Scientist: What is the target here?

Colleague: An acyl-CoA thioesterase from Streptomyces, possibly one domain of it; such enzymes cleave the thioester bond of acyl-CoA.

Target sequence: MARYTFHCPLRWSDSDTNQHINNVAFARYLEEARVHLQYDMTRALADRAPKDTAYIVARQEIAFRRPLLYRPEPVTIETWVTKIAGASLVLAYEIKDGEDVYATASSTLVSFNTVQQRPARLSDAERDYLTPLLEA

Scientist: And the site?

Colleague: Mostly strand residues, with a loop of small ones, Ala85, Gly86 and Ala87. Target Ile56, Val110, Phe112 and Pro119 offer greasy surface; Arg59, Lys83 and Arg118 bring positive charge.

Scientist: The binder is an antibody Fv, with HC and LC numbered sequentially along each chain shown.

Starting sequences: VH: EVQLVESGGGLIQPGGSLRLSCAASGLTLSTNYMSWVRQAPGKGLEWVSVINRDGSTYYADSVKGRFTISRDNSKNTLYLQMNSLRAEDTAVYYCARGIFMIDSWGQGTLVTVSS VL: DIQMTQSPSSLSASVGDRVTITCQASQDISSALNWYQQKPGKAPKLLIYDDEILETGVPSRFSGSGSGTDFTFTISSLQPEDIATYYCQQFYSSPQTFGQGTRLEIK

A model of the two together, with the target as the first chain:
Amino acid sequence: MARYTFHCPLRWSDSDTNQHINNVAFARYLEEARVHLQYDMTRALADRAPKDTAYIVARQEIAFRRPLLYRPEPVTIETWVTKIAGASLVLAYEIKDGEDVYATASSTLVSFNTVQQRPARLSDAERDYLTPLLEA
Amino acid sequence: EVQLVESGGGLIQPGGSLRLSCAASGLTLSTNYMSWVRQAPGKGLEWVSVINRDGSTYYADSVKGRFTISRDNSKNTLYLQMNSLRAEDTAVYYCARGIFMIDSWGQGTLVTVSS
Amino acid sequence: DIQMTQSPSSLSASVGDRVTITCQASQDISSALNWYQQKPGKAPKLLIYDDEILETGVPSRFSGSGSGTDFTFTISSLQPEDIATYYCQQFYSSPQTFGQGTRLEIK
Repeated sequence: MARYTFHCPLRWSDSDTNQHINNVAFARYLEEARVHLQYDMTRALADRAPKDTAYIVARQEIAFRRPLLYRPEPVTIETWVTKIAGASLVLAYEIKDGEDVYATASSTLVSFNTVQQRPARLSDAERDYLTPLLEA
Repeated sequence: EVQLVESGGGLIQPGGSLRLSCAASGLTLSTNYMSWVRQAPGKGLEWVSVINRDGSTYYADSVKGRFTISRDNSKNTLYLQMNSLRAEDTAVYYCARGIFMIDSWGQGTLVTVSS
Repeated sequence: DIQMTQSPSSLSASVGDRVTITCQASQDISSALNWYQQKPGKAPKLLIYDDEILETGVPSRFSGSGSGTDFTFTISSLQPEDIATYYCQQFYSSPQTFGQGTRLEIK
């Protein structure tokens, strides 16, 4: 079982007047982690990477556990897969420092052909890359 | 908890106009895909319209040019303006959230179009 | 538009029975199909998306399978609270379209 790890820089401008990282910023941090995972996958797949496709975030849920205060050190985001289906992929996340979890989240992604404008089946190559990240 | 509460349904004559409202709580309309779906009495479900996160709008062919979906982010309220109503527009109209799969639904508001 | 045809239109079964409902698409829709439950006088509720994924909080007695044009929805052991009309819905191509519904009653 493996989780994808991203060390996410915090931005001072993401703070509210109480120096808490704003709830909206958490969604941006999750997006950064997701995009980095996608780049790593695309690079690993090379010529087998699907063409003319993107992942659309069909929905996302974020549970805020503890306040995150601004600091210059990055926060850790662990990302893993909880479900893989024909066109859909469900990601789970923890935004954390060691055992201290600031937020948990899930995203339902749909693979989408941007030329044909319709859902696209996840390729065998994508499935092979994502399966090691799968936790039930 | 997400709650979607529709209002504004009623009885109207053909050719008339009606505006439906959907008050949302537990979600922010501007960061979600929002839809109207209708169900004629005793019939199945029919997608009507969607407004995307960026404000772009799409319509079923059966209502294009007559219906307008919109939102007021300050009131967290979704709207459906229905003009040139026809008898076949008679249905319960549901406010809904989602793209691809619809994961939250309101209770619906009945629109009846008859003489 | 993609037409979705459900079978049967209605059925009755006993508590504990295995129930099967089918949905046929007018063209190949890959796995892009959802199932909804609508209890009398209520709004629909998403049960299953992308053919086989159970929505959070949905009991494991519900399942979906199929691909292409032919899809099956199964309740492994019918419970009294499962009285409802069930709808399939494709999201493969715009506009999204629904099956006509299958009304399920308890004997």

Colleague: In that parent sequence, HC Phe100 fills the greasy patch, HC Asp103 and LC Glu55 pair with target Arg59, and LC CDR2 covers the small loop. Structures and outcomes alike are computed: each verdict is a forecast of how binding shifts, not a laboratory measurement.

Scientist: Take the mutant HC Phe100Arg with LC Phe91Val. In the parent sequence, HC Phe100, in CDR3, packs against target Ile56, Val110, Phe112 and Pro119, and LC Phe91, also in CDR3, leans on Pro119.

Colleague: Predicted binding is far weaker, so the parent sequence stays. The model no longer places either residue reliably. A charged arginine probably suits that greasy patch poorly, though the pair can't be separated.

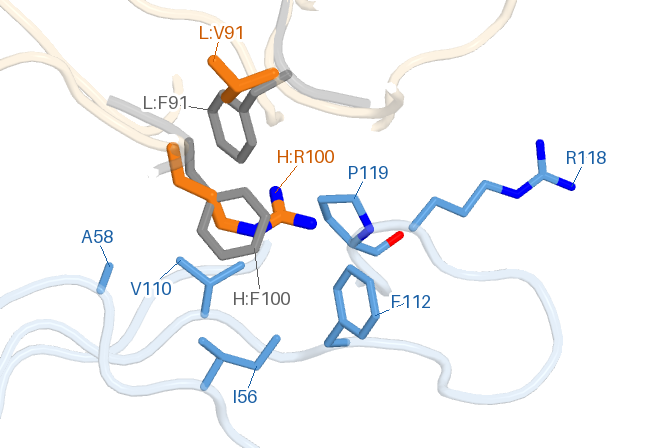
HC Phe100Arg and LC Phe91Val laid onto the earlier design's pose, near target Ile56, Val110, Phe112 and Pro119; old side chains are gray, new ones orange and target residues blue. The close-ups each come from a single predicted structure, whose polar contacts are dashed; the text goes by what most predictions agree on, which may be fewer bonds.

Scientist: Next, LC Ser30Asp alone. This CDR1 serine only grazes target Arg121. Does a negative charge help there?

Colleague: It is predicted to be tolerated, with essentially no change, and it isn't carried forward. The aspartate still only grazes Arg121, so the opposite charges seem too loosely engaged to matter. LC Glu52 also loses its packing on target Ala85.

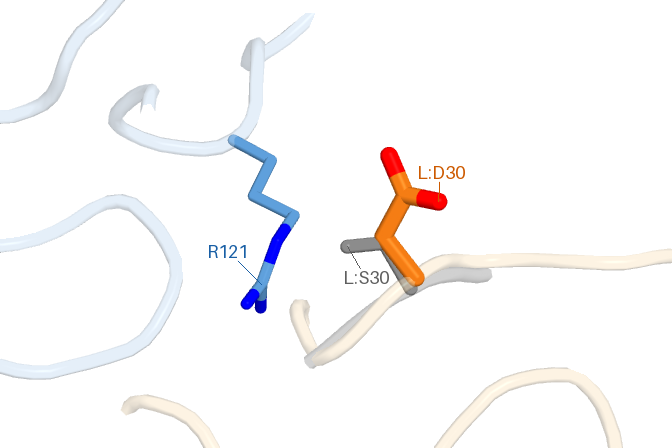
LC Ser30Asp beside target Arg121.

Scientist: What about LC Asp50Thr with LC Phe91Ala? Asp50, in CDR2, packs on target Ala85, Ala87 and Ser88, and its side chain hydrogen-bonds to Ser88 and to the backbone of Gly86, Ala87 and Ser88. Phe91 packs on Pro119.

Colleague: The modelled interface deteriorates, and the parent sequence stands. Thr50 keeps contact only with Ser88, and Ala91 just brushes Pro119. New contacts appear, including a salt bridge from LC Asp28 to target Arg121, but they don't seem to make up for the lost hydrogen bonds and aromatic surface.

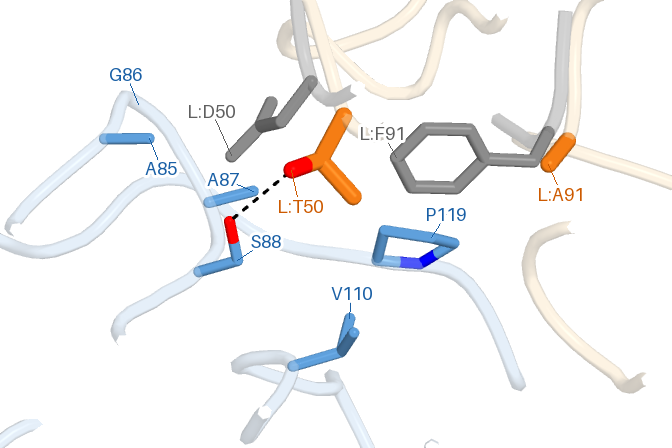
LC Asp50Thr and Phe91Ala, with target Ala85, Gly86, Ala87, Ser88, Val110 and Pro119.

Scientist: Then HC Tyr33Val with LC Asp50Ala. HC Tyr33, in CDR1, lightly touches target Ile56, Val57 and Ala58; Asp50 has the bonds we just covered.

Colleague: This one scores far below the parent sequence, which is kept. Neither new residue has a dependable placement. Alanine can't make the aspartate's side-chain hydrogen bonds, and valine lacks the tyrosine's ring; either loss could contribute.

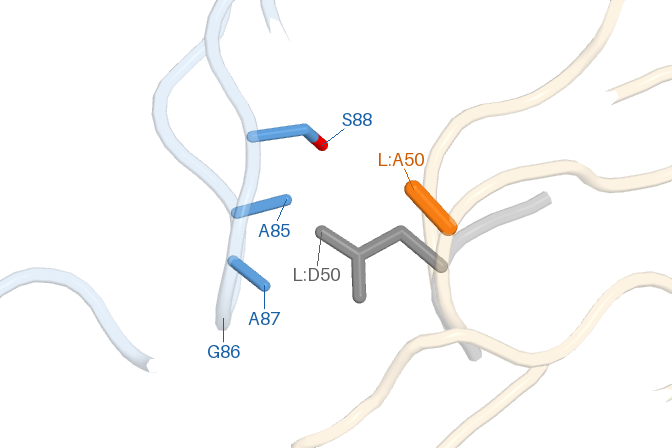
LC Asp50Ala facing target Ala85, Gly86, Ala87 and Ser88.

Scientist: Now four mutations together: HC Tyr33Phe, HC Asn52Trp, HC Tyr58Lys and LC Glu52Ile. HC Asn52 and HC Tyr58, both in CDR2, have no steady target contact, and LC Glu52 packs on target Ala85.

Colleague: Predicted binding is stronger, and this mutant becomes the parent sequence. Phe33 now packs on target Ile56, Trp52 grazes Phe112, Ile52 still packs on Ala85, and Lys58 touches nothing steadily. HC Ile99 loses its contact with Ala58. Added greasy surface is a plausible reason, but no single mutation earns the credit.

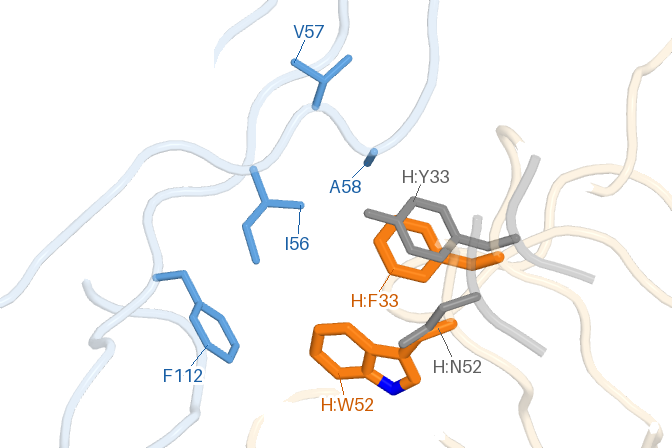
HC Tyr33Phe and Asn52Trp near target Ile56, Val57, Ala58 and Phe112.

Scientist: On that background, LC Phe91Leu alone. The phenylalanine packs on target Pro119, and leucine is greasy too.

Colleague: Even so, the mutant is less likely to bind, by the model, and is dropped. Leu91 only skims Pro119, and LC Tyr49 loses its hydrogen bond to target Arg59, although HC Trp52 now packs on Phe112. Position 91 seems to need the flat aromatic ring, not just greasiness.

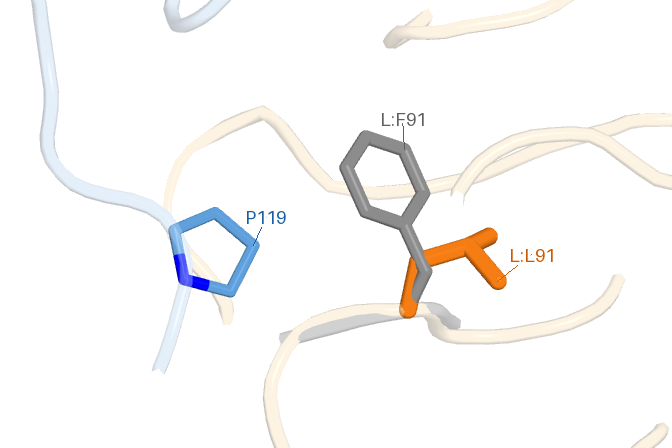
LC Phe91Leu beside target Pro119.

Scientist: HC Asp103Glu keeps the charge and adds length. The CDR3 aspartate packs on target Arg59 and forms a salt bridge with it.

Colleague: It is predicted to be damaging, so aspartate stays. Yet Glu103 makes the same listed contacts, salt bridge included, so they don't explain the drop. The longer side chain may fit less well, but that is a guess.

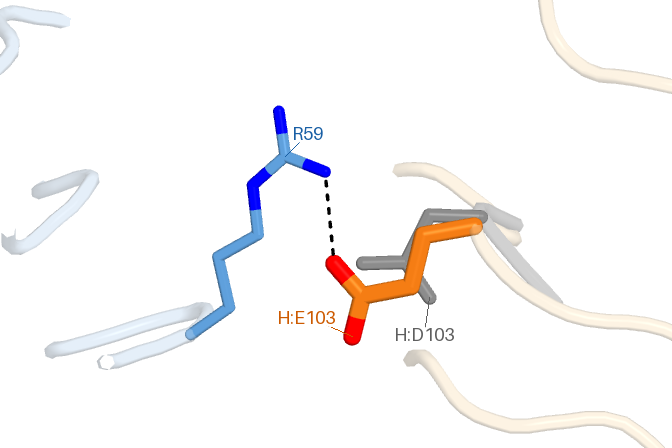
HC Asp103Glu facing target Arg59.

Scientist: LC Ile52Met with LC Glu55Ser, then. Both are in CDR2: Ile52 packs on target Ala85, and Glu55 has a salt bridge with Arg59.

Colleague: The modelled interface deteriorates badly, and the parent sequence is unchanged. Met52 hardly meets Ala85, and Ser55 hardly meets Arg59. LC Tyr49 swaps its hydrogen bond from Arg59 to target Thr108. Uncharged serine can't form the salt bridge, which may be much of the cost, but methionine's share is unknown.

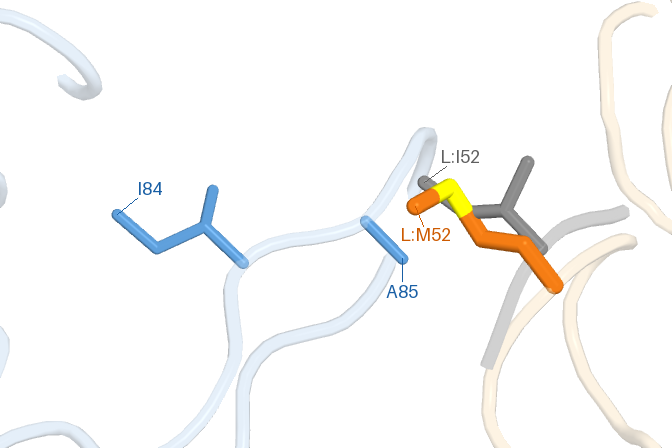
LC Ile52Met near target Ile84 and Ala85.

Scientist: LC Gln96His sits in CDR3, where the glutamine has no steady target contact. Can it matter?

Colleague: By the model, yes: this mutant is more likely to bind, and it becomes the parent sequence. His96 doesn't touch the target steadily either. HC Trp52 now packs on target Phe112, so the effect may be indirect, but the contacts don't really settle why.

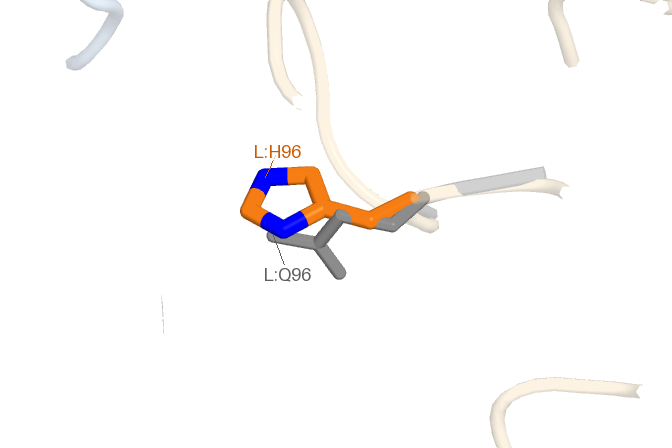
LC Gln96His, with no target residue close enough to be drawn.

Scientist: Another set of four: HC Arg53Ser, LC Ile52Tyr, LC Ile53Val and LC Tyr92Phe. HC Arg53, in CDR2, hydrogen-bonds to the backbone of target Val57. LC Ile52 packs on Ala85, LC Ile53 on Lys83 and Ala85, and LC Tyr92, in CDR3, packs on and hydrogen-bonds to Arg118.

Colleague: It scores below the parent sequence and goes no further. Ser53 has no steady contact, Tyr52 still packs on Ala85, Val53 keeps only Lys83, and Phe92 packs on Arg118 without the hydrogen bond. The lost polar contacts offer a likely reason, though the four can't be untangled.

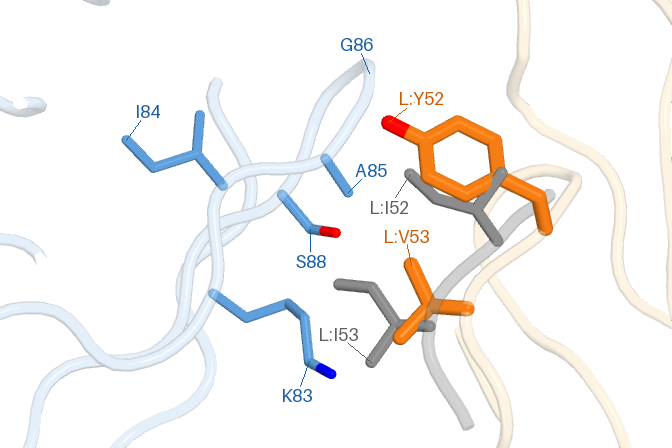
LC Ile53Val and Ile52Tyr around target Lys83, Ile84, Ala85, Gly86 and Ser88.

Scientist: How about LC Tyr49Leu with LC Asp50Leu? Tyr49, a framework residue, hydrogen-bonds to target Arg59 and packs on Thr108. Asp50 still holds the small loop and Ser88.

Colleague: Predicted binding is much weaker, and both originals remain. Leu49 only brushes Arg59 and Thr108, while Leu50 packs on Ser88 alone. The backbone hydrogen bond from LC Leu54 to target Lys83 goes too. Two greasy side chains can't replace the polar bonds, which probably outweighs the few contacts gained elsewhere.

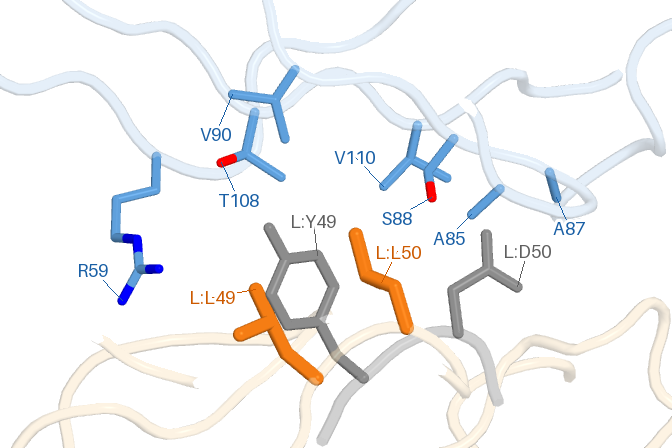
LC Asp50Leu and Tyr49Leu, with target Arg59, Ala85, Ala87, Ser88, Val90, Thr108 and Val110.

Scientist: Back to HC Asp103, now as Asp103Tyr. The aspartate has its salt bridge with target Arg59, but it also sits near the like charge of Glu61.

Colleague: The prediction is neutral: roughly level with the parent sequence, which is kept. Tyr103 packs on Arg59 without a salt bridge, and LC Tyr49 loses its hydrogen bond to Arg59. Packing by the ring, and relief from Glu61, may offset those losses.

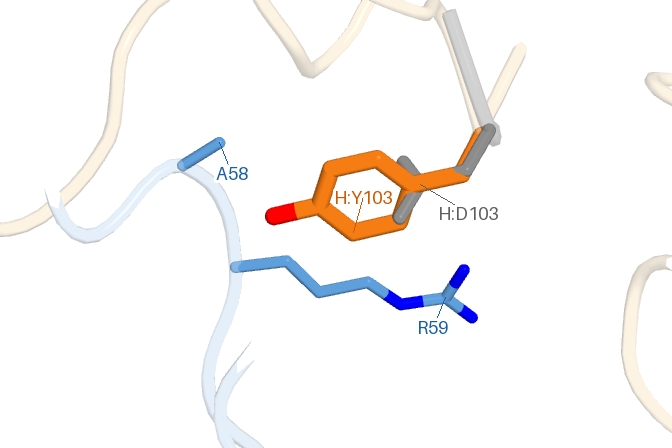
HC Asp103Tyr beside target Ala58 and Arg59.

Scientist: Four more: HC Phe100Tyr, LC Tyr49Lys, LC Ile52Tyr and LC Ile53Pro. Phe100 still fills the greasy patch, Tyr49 bonds to target Arg59, Ile52 packs on Ala85, and Ile53 on Lys83 and Ala85.

Colleague: The combination is predicted to be severely damaging, and none of it is kept. No new side chain has a trustworthy position. Lys49 would bring positive charge towards Arg59, one plausible problem among several.

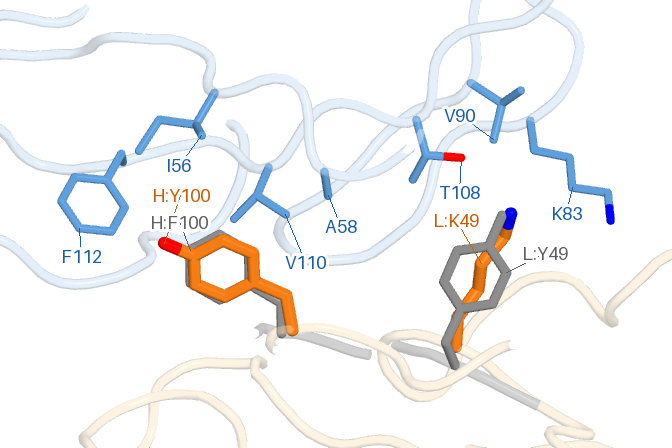
HC Phe100Tyr and LC Tyr49Lys near target Ile56, Ala58, Lys83, Val90, Thr108, Val110 and Phe112.

Scientist: HC Phe100Leu with LC Ile53Phe keeps both positions greasy. The old residues make the same contacts as before.

Colleague: Still, it scores far below the parent sequence, which holds. Neither replacement is placed with confidence. Leucine lacks the ring that packs into the patch, and phenylalanine may be too bulky at 53; the pair leaves their shares open.

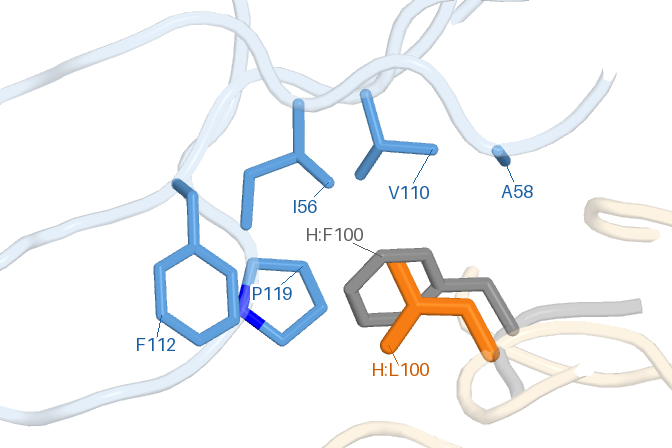
HC Phe100Leu near target Ile56, Ala58, Val110, Phe112 and Pro119.

Scientist: And HC Met101Leu with LC Ser93Glu? Met101, in CDR3, grazes target Ala58, Thr108 and Val110; Ser93, also in CDR3, has no steady contact.

Colleague: Together they are predicted to be advantageous, and the mutant becomes the parent sequence. Leu101 grazes Ala58 and Arg59, Glu93 grazes Arg118, and HC Phe100 loses its packing on Pro119. Glutamate's charge may suit Arg118, but such slight contacts explain little.

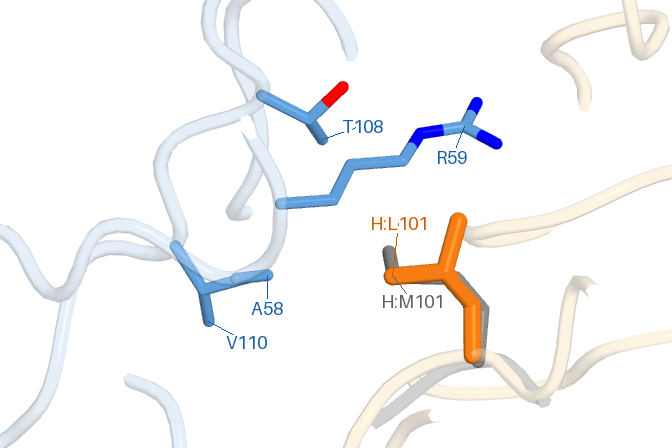
HC Met101Leu near target Ala58, Arg59, Thr108 and Val110.

Scientist: So where does the series end up?

Colleague: That mutant is the overall best, with predicted binding far stronger than the starting design's. It carries HC Tyr33Phe, Asn52Trp, Tyr58Lys and Met101Leu, plus LC Glu52Ile, Ser93Glu and Gln96His.

Final sequences: VH: EVQLVESGGGLIQPGGSLRLSCAASGLTLSTNFMSWVRQAPGKGLEWVSVIWRDGSTKYADSVKGRFTISRDNSKNTLYLQMNSLRAEDTAVYYCARGIFLIDSWGQGTLVTVSS VL: DIQMTQSPSSLSASVGDRVTITCQASQDISSALNWYQQKPGKAPKLLIYDDIILETGVPSRFSGSGSGTDFTFTISSLQPEDIATYYCQQFYESPHTFGQGTRLEIK

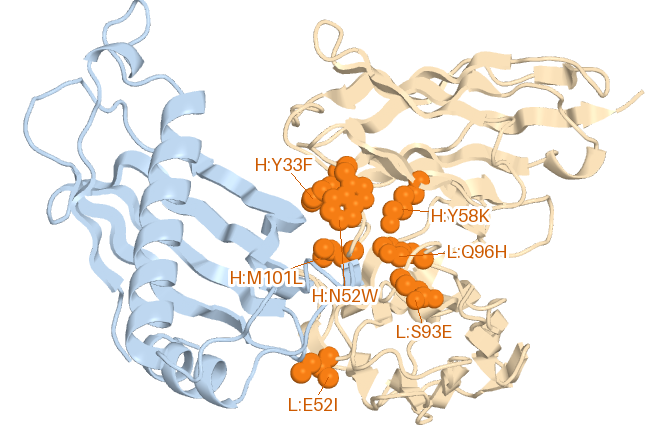
The whole final complex, target pale blue and binder pale orange, with side chains that differ from the start as orange spheres.

Scientist: What does this target want from a binder, then?

Colleague: The predictions favor an aromatic anchor on the greasy patch. HC Phe100 is best left alone: arginine, tyrosine and leucine all come out far worse, though always with partner mutations. LC Phe91 has the clearest case, since leucine alone weakens predicted binding. Phenylalanine at HC 33 and tryptophan at HC 52 add greasy surface, but they arrive together.

Over the small loop, they favor LC Asp50 for its hydrogen bonds; threonine, alanine and leucine all sit in losing combinations. Isoleucine suits LC 52 and 53 in the best design, while the alternatives tried on that background lose, again in company.

Around target Arg59, keep LC Tyr49 and Glu55, with the same caution about shared mutations. At HC 103, aspartate or tyrosine serves about equally, but glutamate doesn't, so charge alone isn't the rule. And LC Gln96His is a reminder that a residue without steady target contact can still shift the prediction.